# Design review: an antibody Fv against Athe_1143

The target was the nucleoid-associated protein Athe_1143 from Caldicellulosiruptor bescii.

Target sequence: MAKNKFPGLGGGFNINQLQKQARKMQEEIEKLQEELNQREIEVSSGGGAVKVVINGKKEIKSIQILPEVVDPEDVETLQDLIVACVNEAIRKVDKMVEEEMQKVTGFGIPGLF

Starting heavy (HC) and light (LC) chains, each numbered sequentially: VH: QVQLQESGPGLVKPSETLSLTCTVSGFFGRVYWYHWVRQAPGKGLEWLGVIYYDGNTYYNTPFTSRLTISVDTSKNQFSLKLSSVTAADTAVYYCARQYGYNGLHWGQGTLVTVSS VL: EIVLTQSPDFQSVTPKEKVTITCRASQDIDIFLHWYQQKPDQSPKLLIKHASKLESGIPSRFSGSGSGTDFTLTINSLEAEDAATYYCQQILVIPATFGQGTKLEIK

A model of the two together, with the target as the first chain:
Amino acid sequence: MAKNKFPGLGGGFNINQLQKQARKMQEEIEKLQEELNQREIEVSSGGGAVKVVINGKKEIKSIQILPEVVDPEDVETLQDLIVACVNEAIRKVDKMVEEEMQKVTGFGIPGLF
Amino acid sequence: QVQLQESGPGLVKPSETLSLTCTVSGFFGRVYWYHWVRQAPGKGLEWLGVIYYDGNTYYNTPFTSRLTISVDTSKNQFSLKLSSVTAADTAVYYCARQYGYNGLHWGQGTLVTVSS
Amino acid sequence: EIVLTQSPDFQSVTPKEKVTITCRASQDIDIFLHWYQQKPDQSPKLLIKHASKLESGIPSRFSGSGSGTDFTLTINSLEAEDAATYYCQQILVIPATFGQGTKLEIK
């Protein structure tokens, strides 16, 4: 007890206040998650040779490939460019979601998670 | 996908201090609460305490005199120190992360045995 | 402190059966109850958050219901891999608390 940091009000809020704050916070998080699920980003590899559009759910919406990199004698290079682009798209979506979720406020208010 | 990894000595002598560190392989930010939970062999889950990004802590009542949780945001780490241990403190220790009012995402756990 | 009481403590079950586990909170916690599965020698895994929302990657045979003080975890067609201990938890009110656990074994 003596080592605990108080949540600013000598023990926090009553449970009804906690329920209200938790519901409000949860609604804000759900609204943001839905927006992020629909948000699209474009990622490229090979200086624009391959472009991928991906959304926050990690659904790939399109892949564009410049004809200049489509060589029947070198399919492996095209495959490598596609793999690199898709993997980078996934990493950028993860980063975008994490950064946007950090913008949610209200954490650290006494008695609120 | 976040991963949490507990590290520290697996054997601690009675009366000494148990010290563990949890390393978080993702964002370590103000939207998360960071927990310690333990489980004695064959027993249920026991919540030890939580720390917020700013260092604000809450310890479960039985542990308030012996438990210290700390955070190092520059290393994406939070730590546990439990002083004056006895055999009763032998358990698997888990770190966990909580986003908002969601449930916990758990580390792998580390067994700490208190023995002479 | 909010006490969570699970029922039953133990259940021996047959594959393909429907299994129901209950959790009762000593106070109204709205929907802020979570369910975990713990297999032997493994860490707990989040199954259901907010009483009824299935966590990503969890099979659809798992479901949850309830609000306030009475909550239910349901496994609609039990599989052998579902043999585990199940815990409910609340984190609306500090200290966070767990139910005592429900152990499911396959007959």
């Amino acid at each position: 007890m003596a080592k605990n940091k108080f949540p600013g009000l000598g023990g926090g809020f009553n449970i009804n206040q906690l329920q209200k704050q938790a519901r409000k916070m949860q609604e804000e998080i759900e609204k943001l998650q839905e927006e992020l699920n629909q948000r699209e980003i474009e990622v490229s590899s090979g200086g624009g040779a391959v472009k991928v559009v991906i959304n926050g759910k990690k659904e790939i919406k399109s892949i564009q490939i410049l004809p200049e990199v489509v060589d029947p004698e070198d399919v492996e290079t095209l495959q490598d460019l596609i793999v690199a682009c898709v993997n980078e798209a996934i990493r950028k979506v993860d980063k975008m979601v994490e950064e946007e979720m950090q913008k949610v406020t209200g954490f650290g208010i006494p008695g609120l998670f | 996908q976040v991963q949490l990894q507990e590290s520290g000595p697996g054997l601690v002598k009675p009366s000494e201090t148990l010290s563990l560190t949890c390393t978080v392989s993702g964002f370590f930010g103000r939207v998360y609460w960071y927990h310690w939970v333990r489980q004695a062999p064959g027993k249920g889950l026991e919540w030890l305490g939580v720390i917020y990004y700013d260092g604000n802590t809450y310890y479960n009542t039985p542990f308030t005199s012996r438990l210290t949780i700390s955070v190092d945001t520059s290393k994406n780490q939070f730590s546990l120190k439990l002083s004056s241990v006895t055999a009763a403190d032998t358990a698997v220790y888990y770190c966990a992360r909580q986003y908002g009012y969601n449930g916990l995402h758990w580390g792998q756990g580390t067994l700490v045995t208190v023995s002479s | 402190e909010i006490v969570l009481t699970q029922s039953p403590d133990f259940q021996s079950v047959t594959p393909k059966e429907k299994v129901t586990i209950t959790c009762r909170a000593s106070q109204d916690i709205d929907i802020f109850l979570h369910w975990y599965q713990q297999k032997p020698d493994q860490s707990p895994k989040l199954l259901i958050k907010h009483a009824s929302k299935l966590e990503s990657g969890i099979p659809s045979r798992f479901s949850g219901s309830g609000s306030g003080t009475d909550f239910t975890l349901t496994i609609n067609s039990l599989e052998a891999e579902d043999a585990a201990t199940y815990y409910c938890q609340q984190i609306l009110v500090i200290p966070a608390t767990f139910g005592q656990g429900t152990k499911l074994e396959i007959k």

Every structure and binding outcome here was predicted by computation, and nothing was measured.

## The light-chain loops and neighbouring heavy-chain aromatics

Trial 1, LC K53→H, was predicted to destabilize the complex relative to the starting design. In CDR-L2, the lysine had formed a salt bridge with target E30, whereas histidine found no lasting partner. A shorter, mostly uncharged side chain was probably a poor match for that carboxylate.

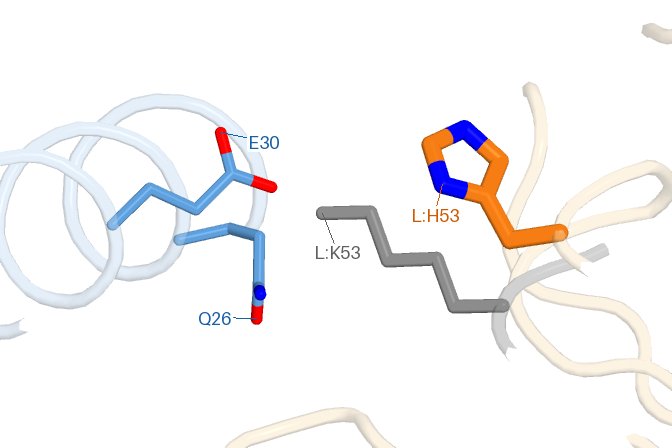
LC K53→H near target Q26 and E30, with the old side chain gray, the new one orange and target residues blue. These views use one predicted model apiece and draw its polar contacts as dashes; a bond that most other predictions lack is treated as absent in the text.

Trial 2 combined HC Y58→R, LC I31→L and LC F32→L, and was expected to give a weaker binder. HC residue 58, in CDR-H2, moved from target N4 to F113 as the pose shifted. In CDR-L1, both new leucines lost contact with target R23, and LC L32 only grazed target Q19 and A22. Poorer packing against this helix was a plausible cause, although no substitution was isolated.

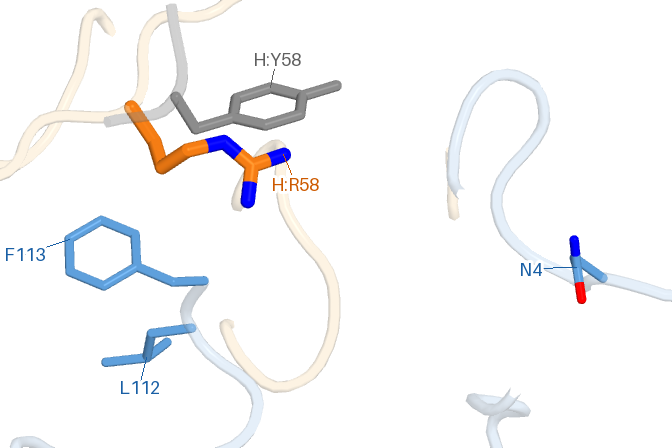
HC Y58→R with target N4, L112 and F113.

In trial 3, LC I91→Q was predicted to stabilize the complex, and the variant became the running best. This CDR-L3 position lay against target F113 both before and after. Elsewhere, HC R30, HC Y101 and LC L92 gained packing with target Q102, F107 and L112, respectively, while CDR-L3 let go of target I15 and L18. The benefit may have come from this redistribution, since glutamine itself gained no partner.

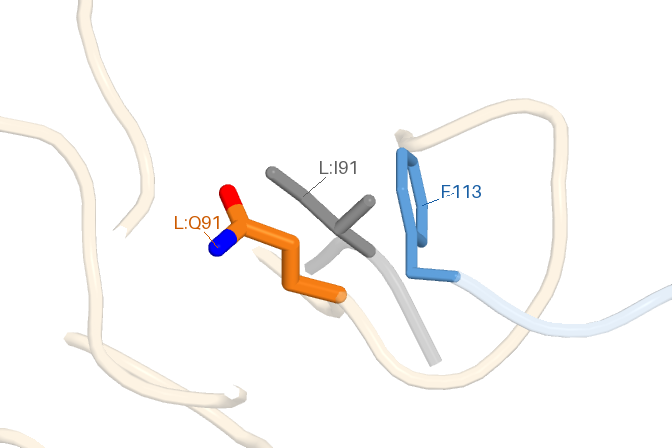
LC I91→Q beside target F113.

Trial 4 paired HC F27→H with HC Y52→W and was predicted to be deleterious. The CDR-H1 phenylalanine had rested against target E98, M101 and Q102, but histidine merely brushed target D94. In CDR-H2, tryptophan kept target F107 and added F6, while HC Y101 lost target F107. The losses apparently outweighed the larger ring's extra reach.

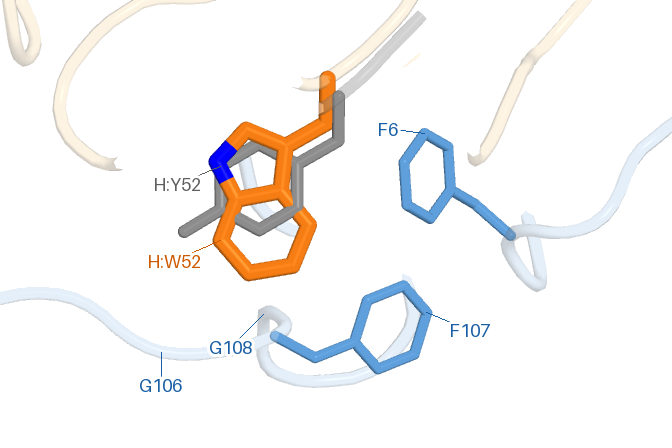
HC Y52→W among target F6, G106, F107 and G108.

LC H50→S, in trial 5, was expected to weaken binding. The CDR-L2 histidine had leaned on target Q26, which the small serine hardly reached. HC R30 also lost its hydrogen bond to the target Q102 backbone, and HC V31 parted from target I29 and V104. The ring may therefore have helped seat both chains.

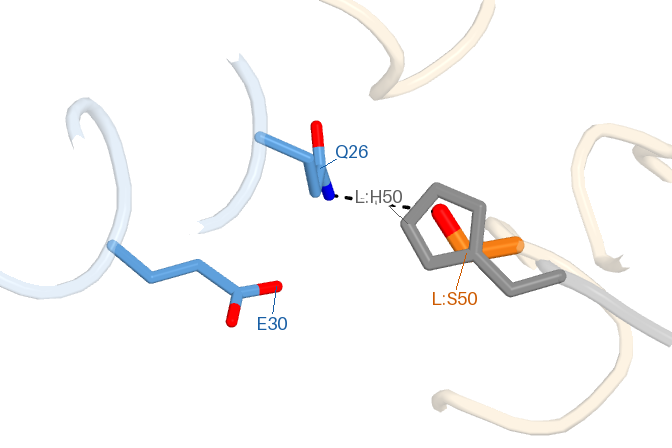
LC H50→S near target Q26 and E30.

Trial 6 made LC F32→V, which was predicted to destabilize the complex severely. The phenylalanine had covered target A22 and R23, but the variant could not be placed reliably, leaving its contacts unknown. Together with the leucine in trial 2, this suggested that smaller aliphatic groups could not replace a broad ring against this helix.

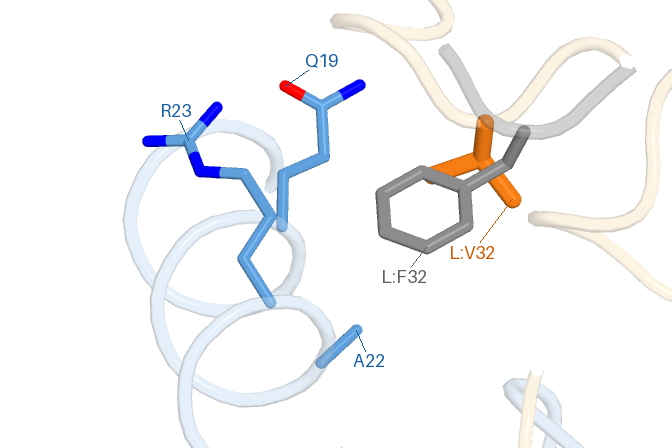
LC F32→V with target Q19, A22 and R23.

## The CDR3 loops and CDR-H1

Trial 7, HC Y101→N with LC A96→E, was expected to yield a weaker binder. The CDR-H3 tyrosine had contacted target A22, Q26, F107 and F113 and hydrogen-bonded to the F113 backbone. In a shifted pose, asparagine bonded to the target A22 backbone and touched G108. LC residue 96 gave up target F113 for a marginal contact with I109. Either removing the ring or placing a charge beside hydrophobic residues could have been responsible.

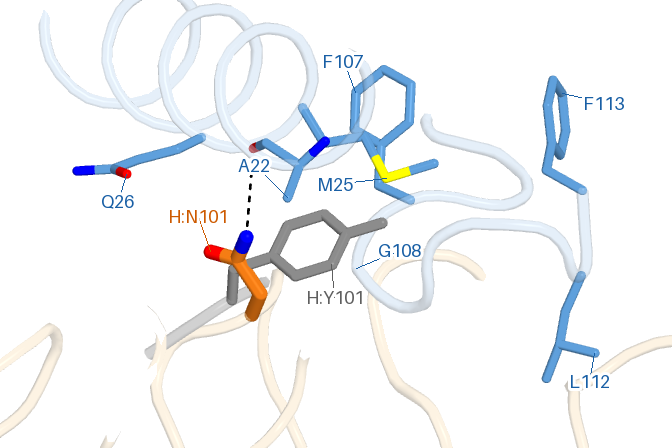
HC Y101→N among target A22, Q26, F107, G108 and F113.

In trial 8, HC Y99→F was predicted to be deleterious. The CDR-H3 ring stayed against target I29 and also reached M101, but the hydrogen bond to target Q33 disappeared, as did some CDR-H1 contacts. Because only a hydroxyl was removed, that polar group seemed more valuable here than extra hydrophobic packing.

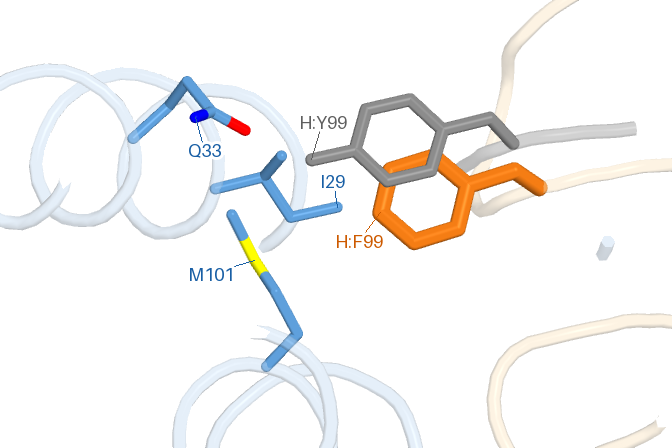
HC Y99→F with target I29, Q33 and M101.

Trial 9 introduced HC R30→T, HC Y59→F and HC Q98→L, a set predicted to destabilize the complex. Threonine traded arginine's hydrogen bond to the target Q102 backbone for bonds to E98. HC F59 kept the backbone bond to target N4 but moved from K3 to A2, and HC L98 touched target L112 as well as F113. HC V31 lost target I29 and V104, and HC V50 lost target F113, which may have offset the gains. The contacts did not single out any substitution.

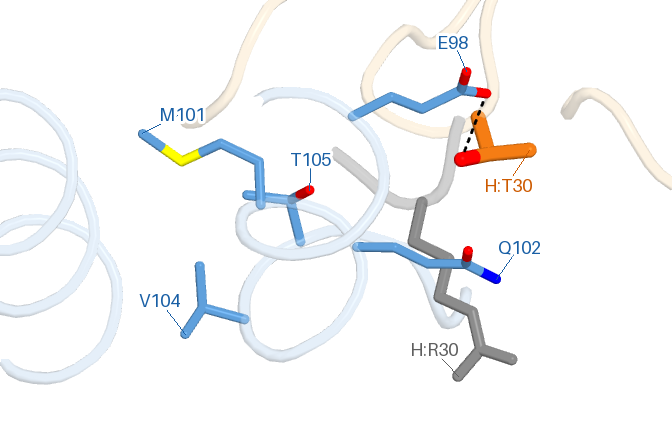
HC R30→T near target E98, M101 and Q102.

With LC L92→N, the trial 10 variant was expected to be a much weaker binder. Leucine had lain against target Q19 and L112, with a main-chain hydrogen bond to target F113. No dependable arrangement emerged for the variant. A small polar amide was probably unsuited to replacing that nonpolar packing.

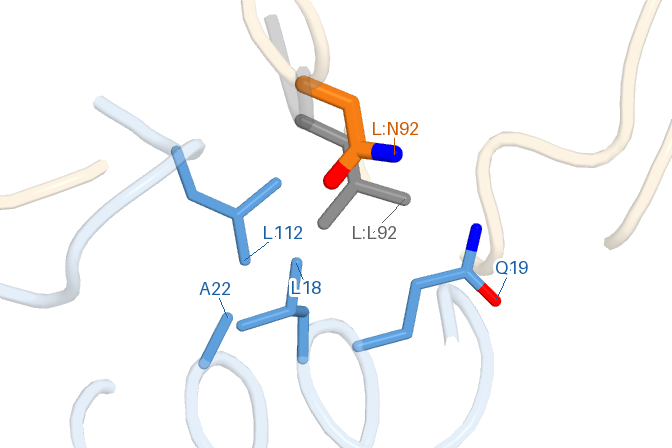
LC L92→N with target L18, Q19, A22 and L112.

Trial 11, HC R30→N, was predicted to be neutral and was not carried forward. Asparagine stayed against target Q102 and replaced the hydrogen bond to that residue's backbone with bonds to the backbones of target M101 and V104. Arginine's length and charge thus appeared dispensable when another polar group made comparable contacts.

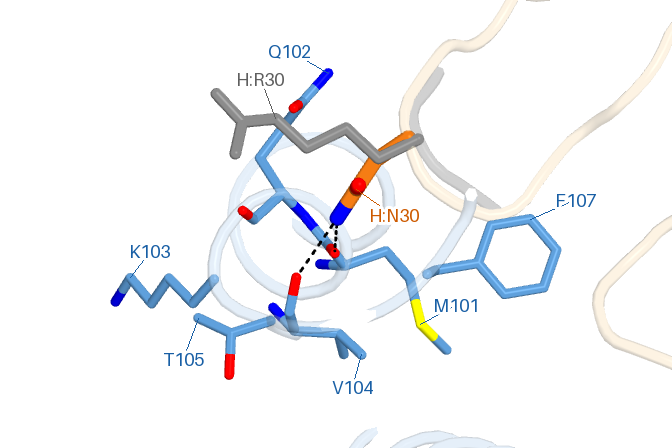
HC R30→N near target M101, Q102 and V104.

## CDR-H2, CDR-H3 and the target's terminal loops

In trial 12, HC Y58→F and HC G100→Q were together predicted to be beneficial, and both entered the running best. Glycine had only skimmed target Q26, I29 and F107, whereas glutamine settled against target I29 and M101. HC F58 retained target F6 but not N4. The pose shifted, bringing HC F27 onto target D94 and K95 and giving HC R30 a backbone bond to target E98 in place of its bond to Q102. Filling the space beside the glycine plausibly helped, although neither substitution was tested alone.

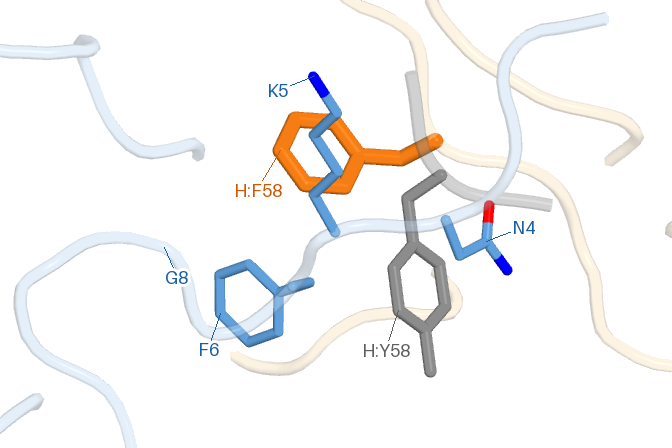
HC Y58→F beside target N4, K5, F6 and G8.

Trial 13 combined HC Q100→F, LC L92→I and LC I94→L, and was expected to give a stronger binder, so it became the running best. Phenylalanine kept target I29 and M101 and added F107 and I109, linking helical residues with the C-terminal loop. LC residue 92 left target L18 and only brushed A22, P110 and G111, while LC residue 94 moved from target L112 to F113. An aromatic ring seemed well suited to the hydrophobic cluster around HC residue 100, but the credit belonged to the whole set.

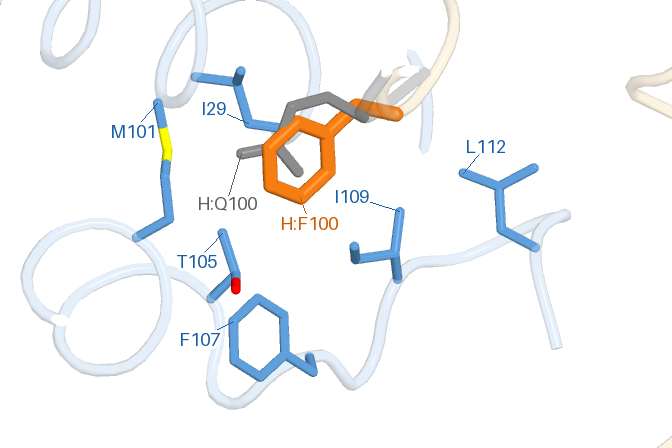
HC Q100→F among target I29, M101, F107 and I109.

HC R30→Y and HC V50→W, in trial 14, were predicted to destabilize the complex. Tyrosine kept the backbone bond to target E98, exchanged F107 for packing with E98, Q102 and T105, and hydrogen-bonded to T105. The CDR-H2 tryptophan touched target L112 instead of F113. Meanwhile, HC Y99 lost packing with target Q33 and HC F100 with target F107, so the bulky rings may have gained their contacts at the expense of CDR-H3.

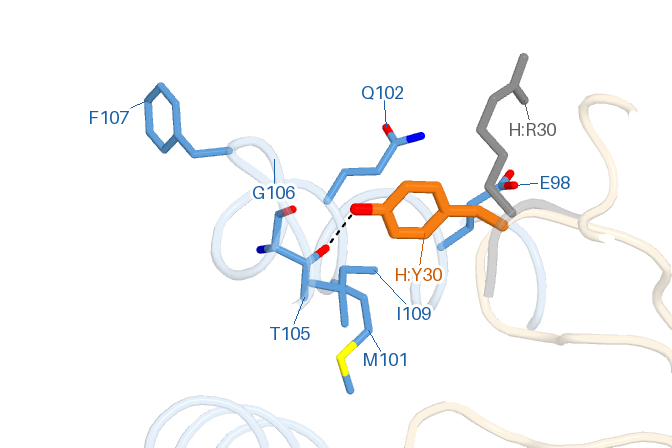
HC R30→Y with target E98, Q102, T105 and F107.

Trial 15 tested HC Y101→N alone, and it was predicted to be strongly deleterious. Tyrosine had spanned target A22, M25, Q26 and I29 on the helix and I109, P110 and L112 in the loop, bonding to the P110 backbone. Asparagine managed only a hydrogen bond to target Q26 and contact with G111. HC W33 and HC Y52 picked up target P110, but apparently could not replace a ring bridging helix and loop.

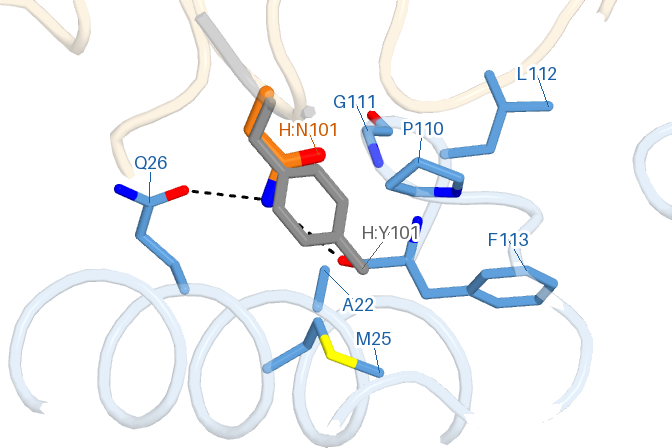
HC Y101→N among target A22, M25, Q26, P110, G111 and L112.

Weaker binding was expected from HC F100→M in trial 16. Methionine held target I29 and M101 and reached T105, but lost F107 and I109. Neighbouring HC Y101 also lost target I109 and its bond to the P110 backbone. Hydrophobicity alone seemed insufficient, as the flexible chain probably supported the target loop less well than a flat ring.

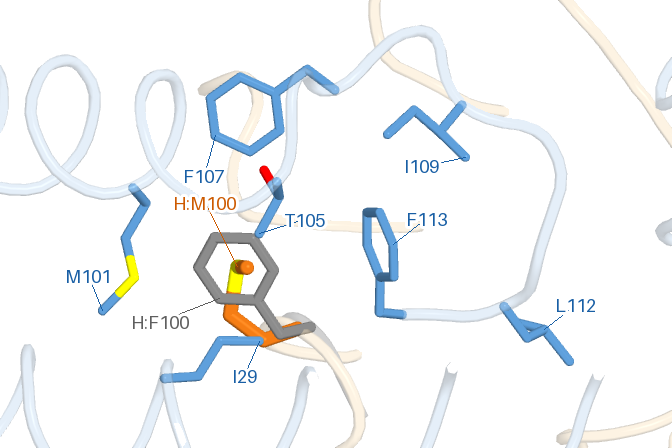
HC F100→M with target I29, M101, T105, F107 and I109.

Trial 17 brought together HC N56→F, HC Y59→N and HC Y101→L, and was predicted to be deleterious. HC residue 56 kept target F6 but lost F113, and HC residue 59 lost both target K3 and the backbone bond to N4. In a shifted pose, leucine reached only target A22, Q26 and F113, without the tyrosine's bond to P110. A looser hold on both target termini was a reasonable explanation, though the individual effects could not be separated.

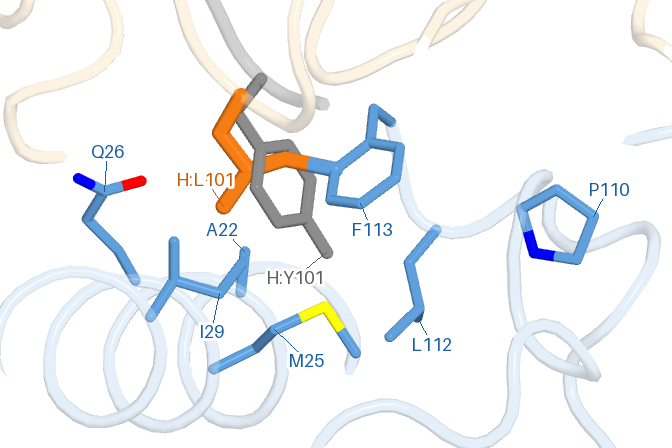
HC Y101→L near target A22, Q26, P110 and F113.

## CDR-L1 and the helix it faces

In trial 18, LC D28→S, LC I29→V and LC I31→N were predicted to destabilize the complex greatly. LC D28 had contacted target Q19 and bonded to it through the main chain, LC I29 had grazed the same residue, and LC I31 had rested on target R23. The variant gave no trustworthy pose. Lost packing or an altered loop shape may have been responsible.

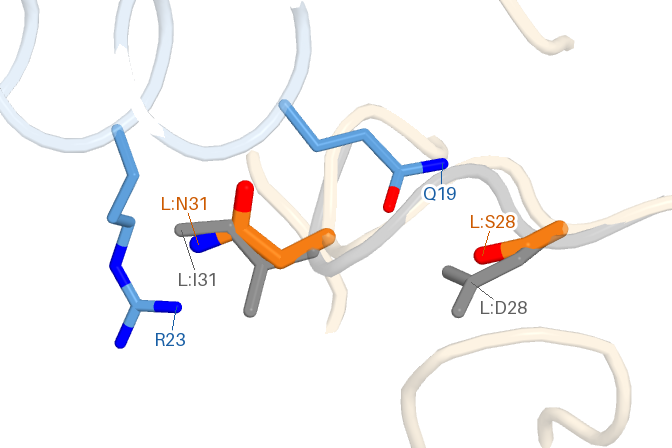
LC D28→S and LC I31→N near target Q19 and R23, with the variant laid onto the earlier design's pose.

## The interface as a whole

The overall best was the trial 13 design, which was expected to be a far stronger binder than the start. It carried HC Y58→F, HC G100→F (by way of glutamine), LC I91→Q, LC L92→I and LC I94→L.

Final sequence: VH: QVQLQESGPGLVKPSETLSLTCTVSGFFGRVYWYHWVRQAPGKGLEWLGVIYYDGNTFYNTPFTSRLTISVDTSKNQFSLKLSSVTAADTAVYYCARQYFYNGLHWGQGTLVTVSS VL: EIVLTQSPDFQSVTPKEKVTITCRASQDIDIFLHWYQQKPDQSPKLLIKHASKLESGIPSRFSGSGSGTDFTLTINSLEAEDAATYYCQQQIVLPATFGQGTKLEIK

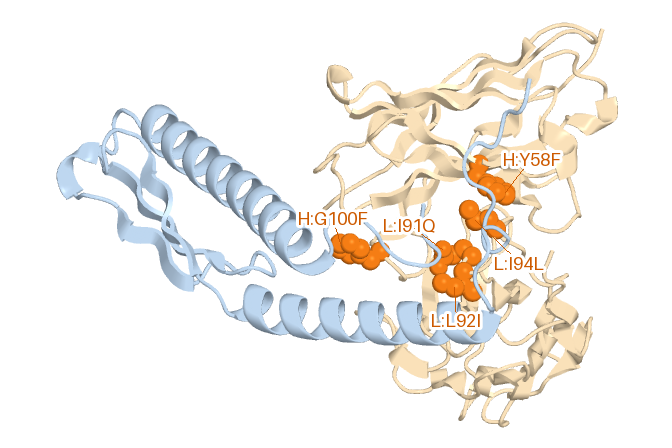
The whole final complex, with the target pale blue, the binder pale orange and side chains that differ from the start as orange spheres.

The predictions favored an aromatic CDR-H3 joining the target's helices to its hydrophobic C-terminal loop. That meant phenylalanine at HC 100 against target I29, M101, F107 and I109, tyrosine at HC 101 between the target's A22–I29 stretch and P110, and tyrosine at HC 99 for its hydrogen bond to target Q33.

Along the target helix, they favored rings at LC F32 and LC H50 and a positive charge at LC K53 opposite target E30. CDR-L3 fared best with glutamine at LC 91 and an aliphatic side chain at LC 92. Support for keeping HC F27, HC Y59, LC D28 and LC I31 came only from combined substitutions, while HC 30 accepted either arginine or asparagine.

The predictions disfavored shrinking the central rings, placing asparagine at LC 92, giving up the polar contacts with target E30 and Q33, and adding bulk nearby at the cost of CDR-H3 packing.